# A minibinder against a phage tail terminator family protein

The starting design is an 85-residue helical minibinder that lays its fourth helix across strands and loops of its target, a phage tail terminator family protein from Eubacteriales.

Target: MTTSAQILEQLNRLLADAHGECFFYIGRCPAQFQRPCFLIEFISEEQQPATRVSVKKTSQFAVTYYGTLDDYAASDTEELLAVQDQMQSLFASGYLRLQDRALPVQLGKGERGEDWVKLDLTFDYFDDRPLPKDGGGPAEKMQEIHTNLSY

Starting design: DKLKKMLKEAKEEIDEAMNFGDESSFKEIADFFMNEFDEAAEKNGGDPEGILNDLIKKIASRPDFDENVKAYFKQMLFEIIVRLQ

Along helix 4, binder A71, Y72 and Q75 gather around target F126, while binder F78, E79 and V82 cover a patch that includes target Y95, R101 and P104. From helix 2, binder F20 reaches target A50 and T51.

All structures and binding outcomes here are computed, with none measured experimentally. Each round makes substitutions in the template, meaning the best binder so far.

## Helix 4 and the region around the first loop

Q: Round 1 makes M6->F, Q75->L and L84->M. Only Q75 has steady contacts, lying against target P104, Y125 and F126 and hydrogen-bonding to the F126 backbone. Where is the variant predicted to land relative to the template?

A: Far below it. No reliable binding pose emerges. Leucine's side chain cannot make that hydrogen bond, a plausible cause, though the other substitutions may contribute.

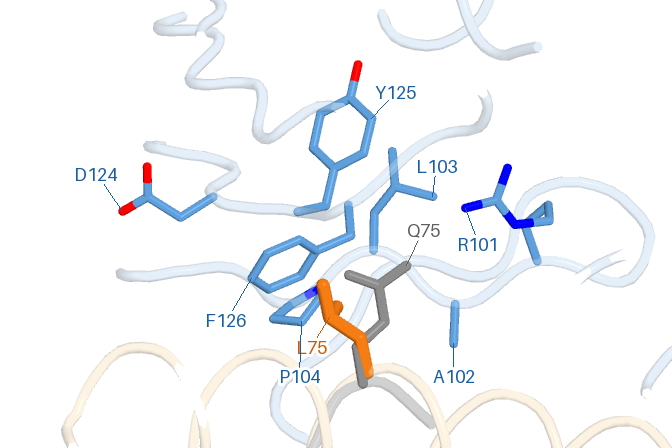
Q75->L overlaid on the earlier pose near target P104, Y125 and F126, with the old side chain gray, the new one orange and target residues blue. Each close-up shows one of several predicted models, with close polar atoms joined by dashes; some don't hold up in repeat predictions, and the text doesn't count them.

Q: Round 2 makes E9->L, N19->S and I81->P. E9 has no steady partner, N19 grazes target T51 and R52, and I81 grazes target Y95. Would predicted binding differ from the template's?

A: Yes, it is weaker, and the binder's placement becomes uncertain. Little direct contact is at stake, so proline may be distorting helix 4.

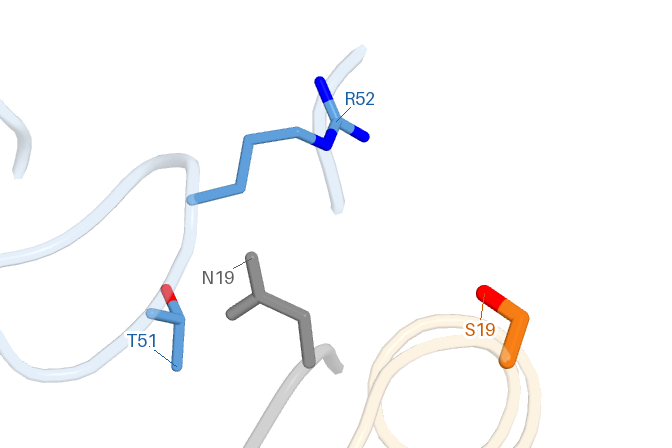
N19->S overlaid on the earlier pose beside target T51 and R52.

Q: Round 3 makes F78->Y, E79->A and R83->W. F78 rests on target G94, Y95 and P104. E79 forms a salt bridge with target R101 and a hydrogen bond to the A102 backbone, while R83 has no steady partner. True or false: the variant is predicted to outperform the template.

A: False, it underperforms badly and finds no convincing pose. Alanine can make neither of E79's polar links, which may explain much of the loss.

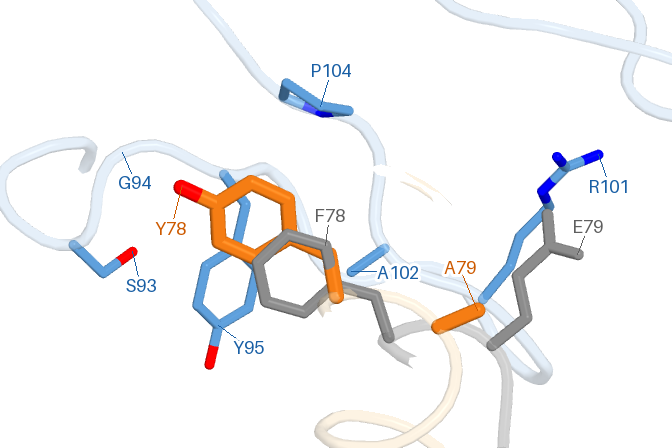
F78->Y and E79->A near target Y95, R101, A102 and P104.

Q: Round 4 makes E13->D and A17->V in helix 1. E13 lacks steady contact, and A17 brushes target R52. Would the variant be preferred over the template?

A: No, predicted binding is about equal. V17 meets target T51 and V53 without evident benefit, and the starting design remains the template.

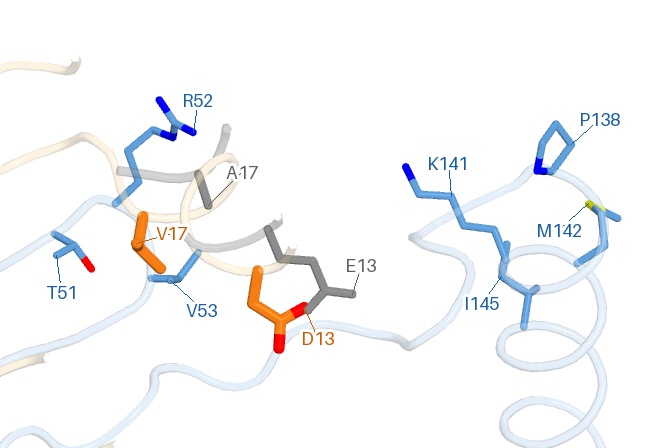
A17->V and E13->D, with target residues including T51, R52 and V53.

Q: Round 5 makes N68->S, Q75->E and R83->H. N68 hydrogen-bonds to target K56 and Q75 to the target F126 backbone, while R83 is unengaged. Where does predicted binding land?

A: Far below the template's, with no dependable pose. Glutamate keeps glutamine's shape but adds charge and cannot donate a hydrogen bond, probably a poor match for this site.

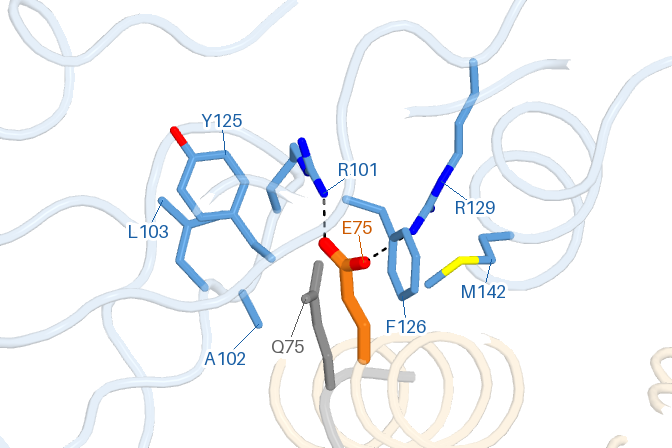
Q75->E near target R101, Y125 and F126.

Q: Round 6 makes A17->R, N19->D and A71->L. A17 skims target R52, loop residue N19 skims target T51 and R52, and A71 sits on target F126. Would the binder be expected to bind any differently?

A: Yes, far more strongly, and this becomes the template. The pose shifts, and L71 spans target P104, D124 and F126. D19 settles against target T51 and R52, hydrogen-bonding to the R52 backbone, while R17 only brushes T51. Fuller packing and the new bond could both help.

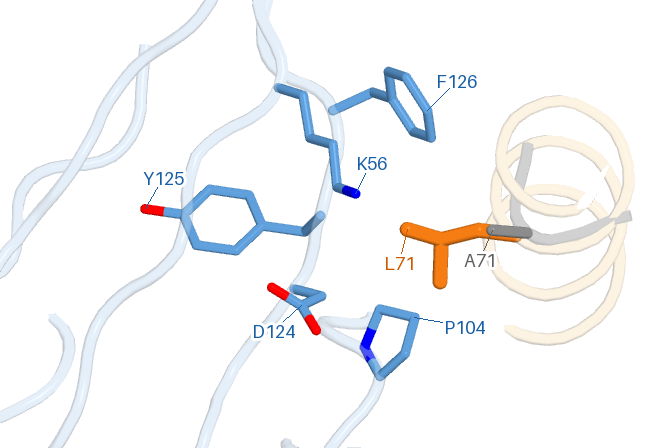
A71->L among target K56, P104, D124 and F126.

## The surfaces around target F126 and Y95

Q: Round 7 makes Y72->I, Q75->F and V82->T. Y72 and Q75 flank target F126, with Q75 bonded to its backbone, and V82 touches target Y95, R97 and D100. True or false: predicted binding beats the template's.

A: False, it falls far short, without a credible pose. Replacing Q75 again accompanies a large loss, suggesting that its amide matters, although it is not changed alone.

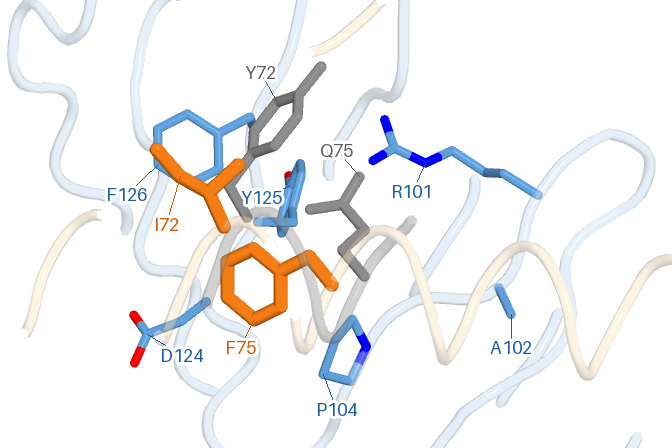
Q75->F and Y72->I near target P104, Y125 and F126.

Q: Round 8 makes R17->K, F20->T and F78->L. R17 grazes target T51, F20 lies on target A50 and T51, and F78 covers target G94, Y95 and P104. Would the variant be preferred?

A: No, the template is predicted to bind better. L78 keeps only target Y95 and T20 has no steady partner, so lost aromatic packing is a likely cost. K17 reaches target V53, and binder M18 replaces D19 against target T51.

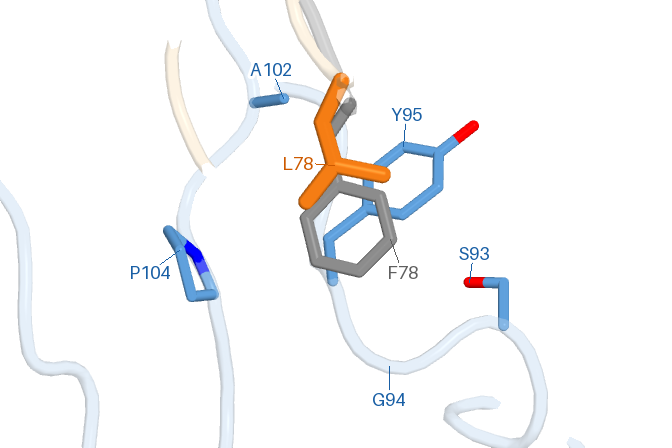
F78->L beside target G94, Y95 and P104.

Q: Round 9 makes E36->Q in helix 2, K58->R in helix 3 and N68->M in helix 4. Only N68 has a steady contact, its hydrogen bond to target K56. Where is the variant expected to land?

A: Above the template, which it replaces. M68 lies against target A50 and F126, while Q36 and R58 stay unengaged. A flexible nonpolar side chain seems to suit this patch better than the polar link does.

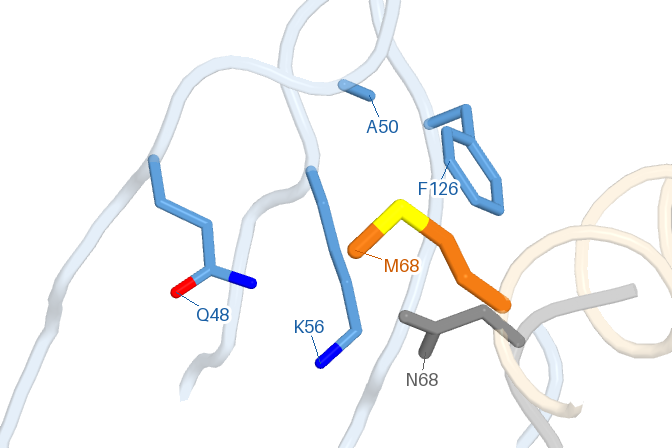
N68->M among target Q48, A50, K56 and F126.

Q: Round 10 makes D22->M and Y72->M. D22, in helix 2, has no steady partner, and Y72 leans on target F126. Would modelled binding change?

A: Yes, it strengthens, and both substitutions carry forward. M22 reaches target T51 and M72 retains target F126, although binder D19 loses a salt bridge to target R52. Either methionine might improve the nonpolar fit.

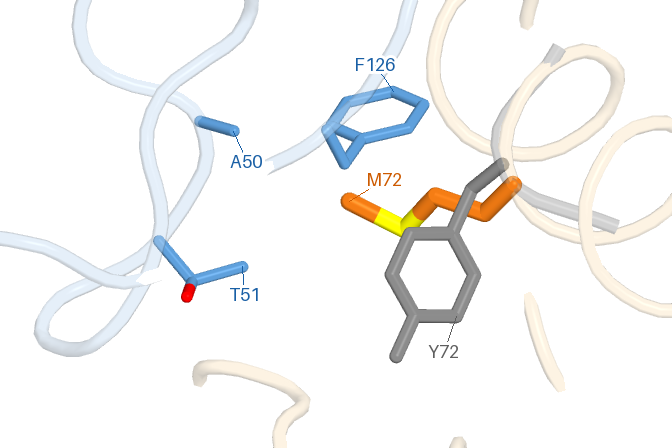
Y72->M near target A50, T51 and F126.

Q: Round 11 makes R17->N, K74->H and V82->I. R17 now has a salt bridge to target D128, contact with V53 and a backbone hydrogen bond to T51. K74 grazes target P104, and V82 meets target Y95, R97 and D100. True or false: the variant is predicted to outperform the template.

A: False, it underperforms. N17 keeps only target V53, H74 disengages, and I82 trades target D100 for A102. Binder Q75 and F78 also gain contact with A102, but Q85 loses a hydrogen bond to target Y95. The lost polar links may outweigh the gains.

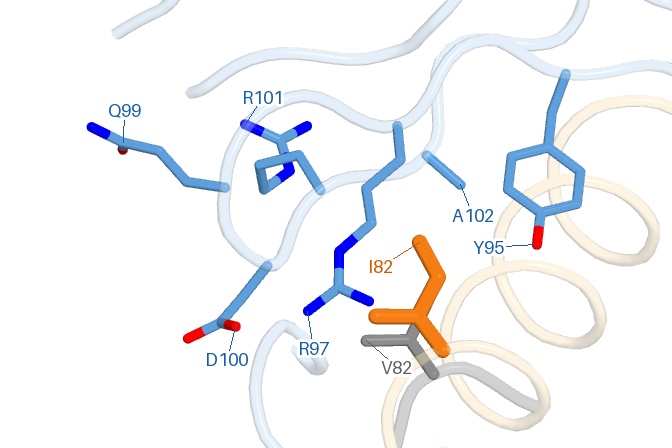
V82->I near target Y95, R97, D100 and A102, with the old binder overlaid on the new pose.

Q: Round 12 makes N53->W, L71->V and F78->L. N53, in helix 3, brushes target S93. L71 touches target K56, P104, D124 and F126, and F78 covers target G94, Y95 and P104. Would the variant be preferred?

A: No, the template is expected to bind far better. V71 retains only target F126, L78 loses target G94, and V82 loses target D100. W53 meets target S93 and Y95, and M68 adds target Q48, but these apparently cannot offset smaller side chains at the center.

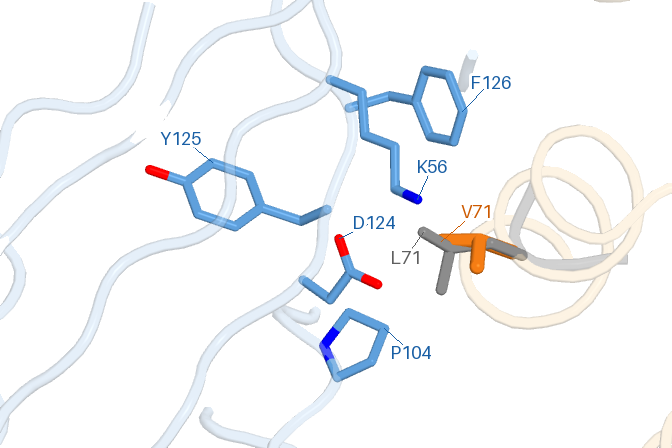
L71->V among target K56, P104, D124 and F126.

Q: Round 13 makes R17->E, L71->F and K74->Q. R17 pairs with target D128, L71 nestles beside target P104 and F126, and K74 skims P104. Where does predicted binding land?

A: Far below the template's, with no trustworthy pose. Glutamate may repel target D128, and a rigid ring may be too bulky where leucine fits. This round cannot separate the two.

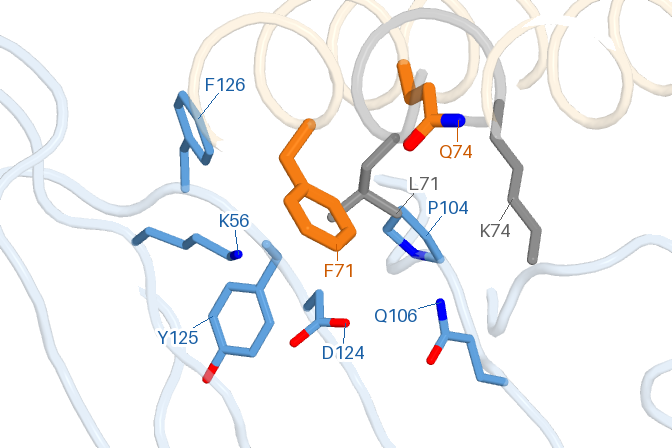
L71->F and K74->Q near target K56, P104, D124 and F126.

## The interface flanks and the supporting helices

Q: Round 14 makes M18->S, D19->W and M72->V. M18 grazes target T51, D19 rests on T51 and hydrogen-bonds to the target R52 backbone, and M72 touches target F126. Would predicted binding differ?

A: Yes, it is far weaker. W19 spreads over target A50, T51 and F126 but lacks the hydrogen bond. S18 makes only light contact, and V72 keeps target F126. Binder F20 and K74 gain packing, while R17 loses target V53. Added bulk seems a poor replacement for the loop's polar link.

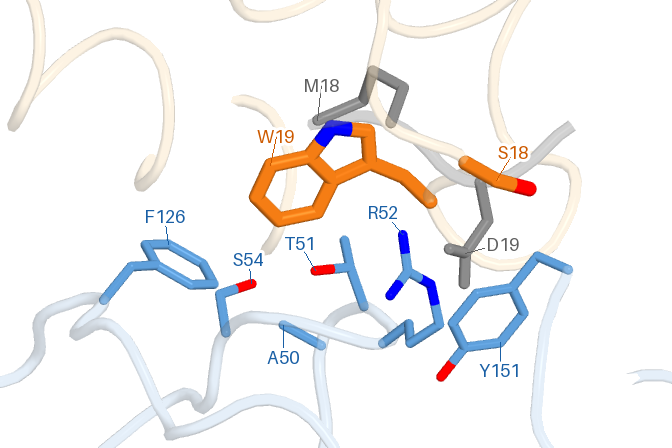
D19->W and M18->S near target A50, T51, R52 and F126.

Q: Round 15 makes D1->S at the N-terminus, K11->M in helix 1 and M34->L in helix 2. None of the old residues steadily contacts the target. True or false: predicted binding beats the template's.

A: True, and the variant becomes the template. The new residues also lack steady target partners, so the contacts do not explain the gain.

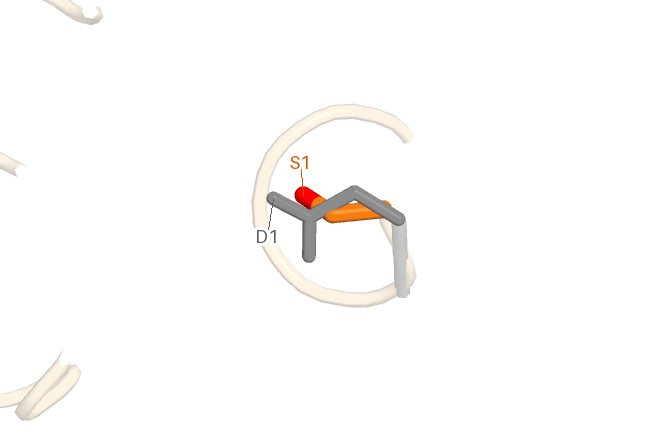
D1->S, with no target residue close enough to draw.

Q: Round 16 makes F78->E, V82->Q and Q85->F. F78 and V82 lie against target Y95 and its neighbors, and terminal Q85 hydrogen-bonds to target Y95 and R97. Would the variant be preferred?

A: No, the template is predicted to bind far better, and the variant has no clear pose. Probably the polar replacements spoil packing around target Y95, while phenylalanine gives up glutamine's hydrogen bonding.

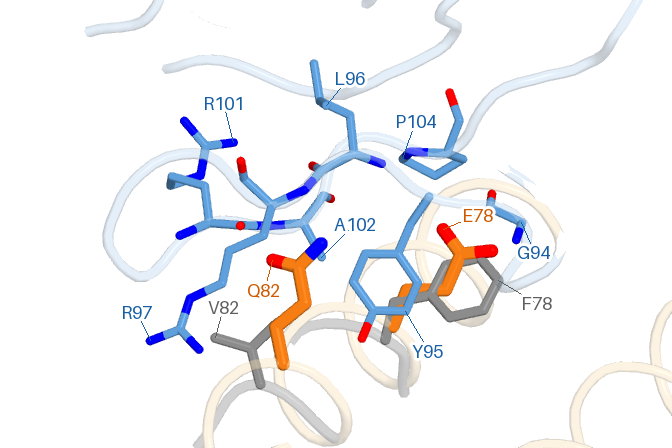
V82->Q and F78->E overlaid on the earlier pose near target G94, Y95, R97 and P104.

Q: Round 17 makes E16->D, N53->Q and I81->Y. E16 and N53 have no steady partners in this template, and I81 grazes target Y95. Where is the variant predicted to land?

A: On par, so the template stays. Q53 hydrogen-bonds to the target S93 backbone, while D16 remains unengaged and Y81 marginal. Binder D19 regains its salt bridge to target R52, but Q85 loses its bond to target Y95. These changes may roughly cancel.

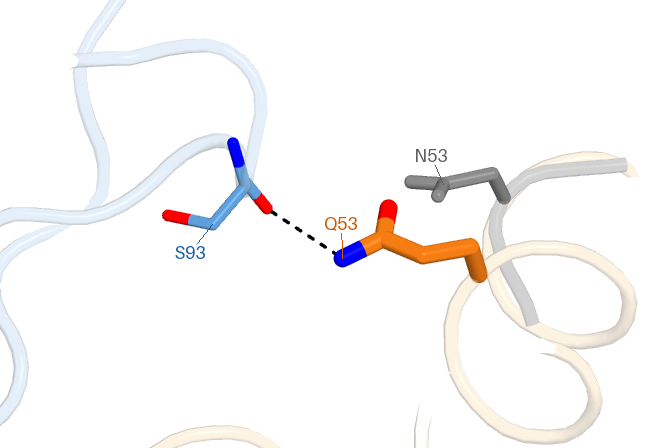
N53->Q beside target S93.

## The whole interface

The best design comes from round 15 and carries the substitutions of rounds 6, 9, 10 and 15. Its interface is modelled with confidence, and it is predicted to bind far better than the start.

Final design: SKLKKMLKEAMEEIDERMDFGMESSFKEIADFFLNQFDEAAEKNGGDPEGILNDLIKRIASRPDFDEMVKLMFKQMLFEIIVRLQ

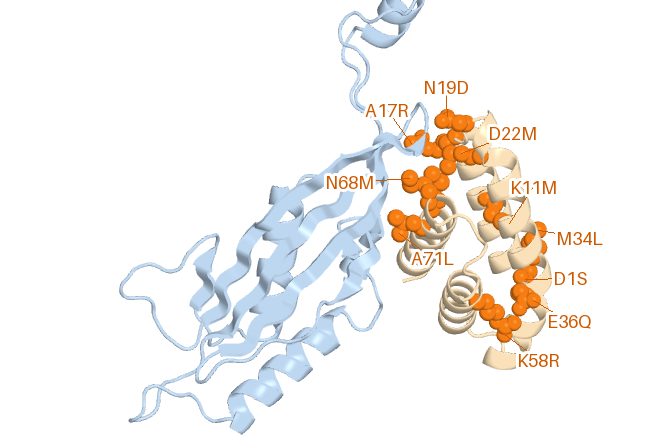
The final complex, with the target pale blue, the binder pale orange and side chains that differ from the start as orange spheres.

The predictions favor a helix 4 that surrounds target F126 with fitted nonpolar side chains: methionine at binder positions 68 and 72, and leucine at 71. Binder F78 and V82 extend this packing to target Y95. Polar residues appear to anchor the helix, with Q75 bonding to the target F126 backbone, E79 to target R101 and the A102 backbone, and Q85 to target Y95 and R97. On the flank, the predictions favor arginine at 17, facing target D128, and aspartate at 19, bonded to the target R52 backbone.

Because substitutions come in groups, each preference is an inference. The predictions argue against replacing binder Q75 or E79, shrinking or charging F78, putting valine or phenylalanine at 71, reversing the charge at 17, or placing proline in helix 4. They favor keeping these anchors and the central packing over trading them for new contacts at the edges.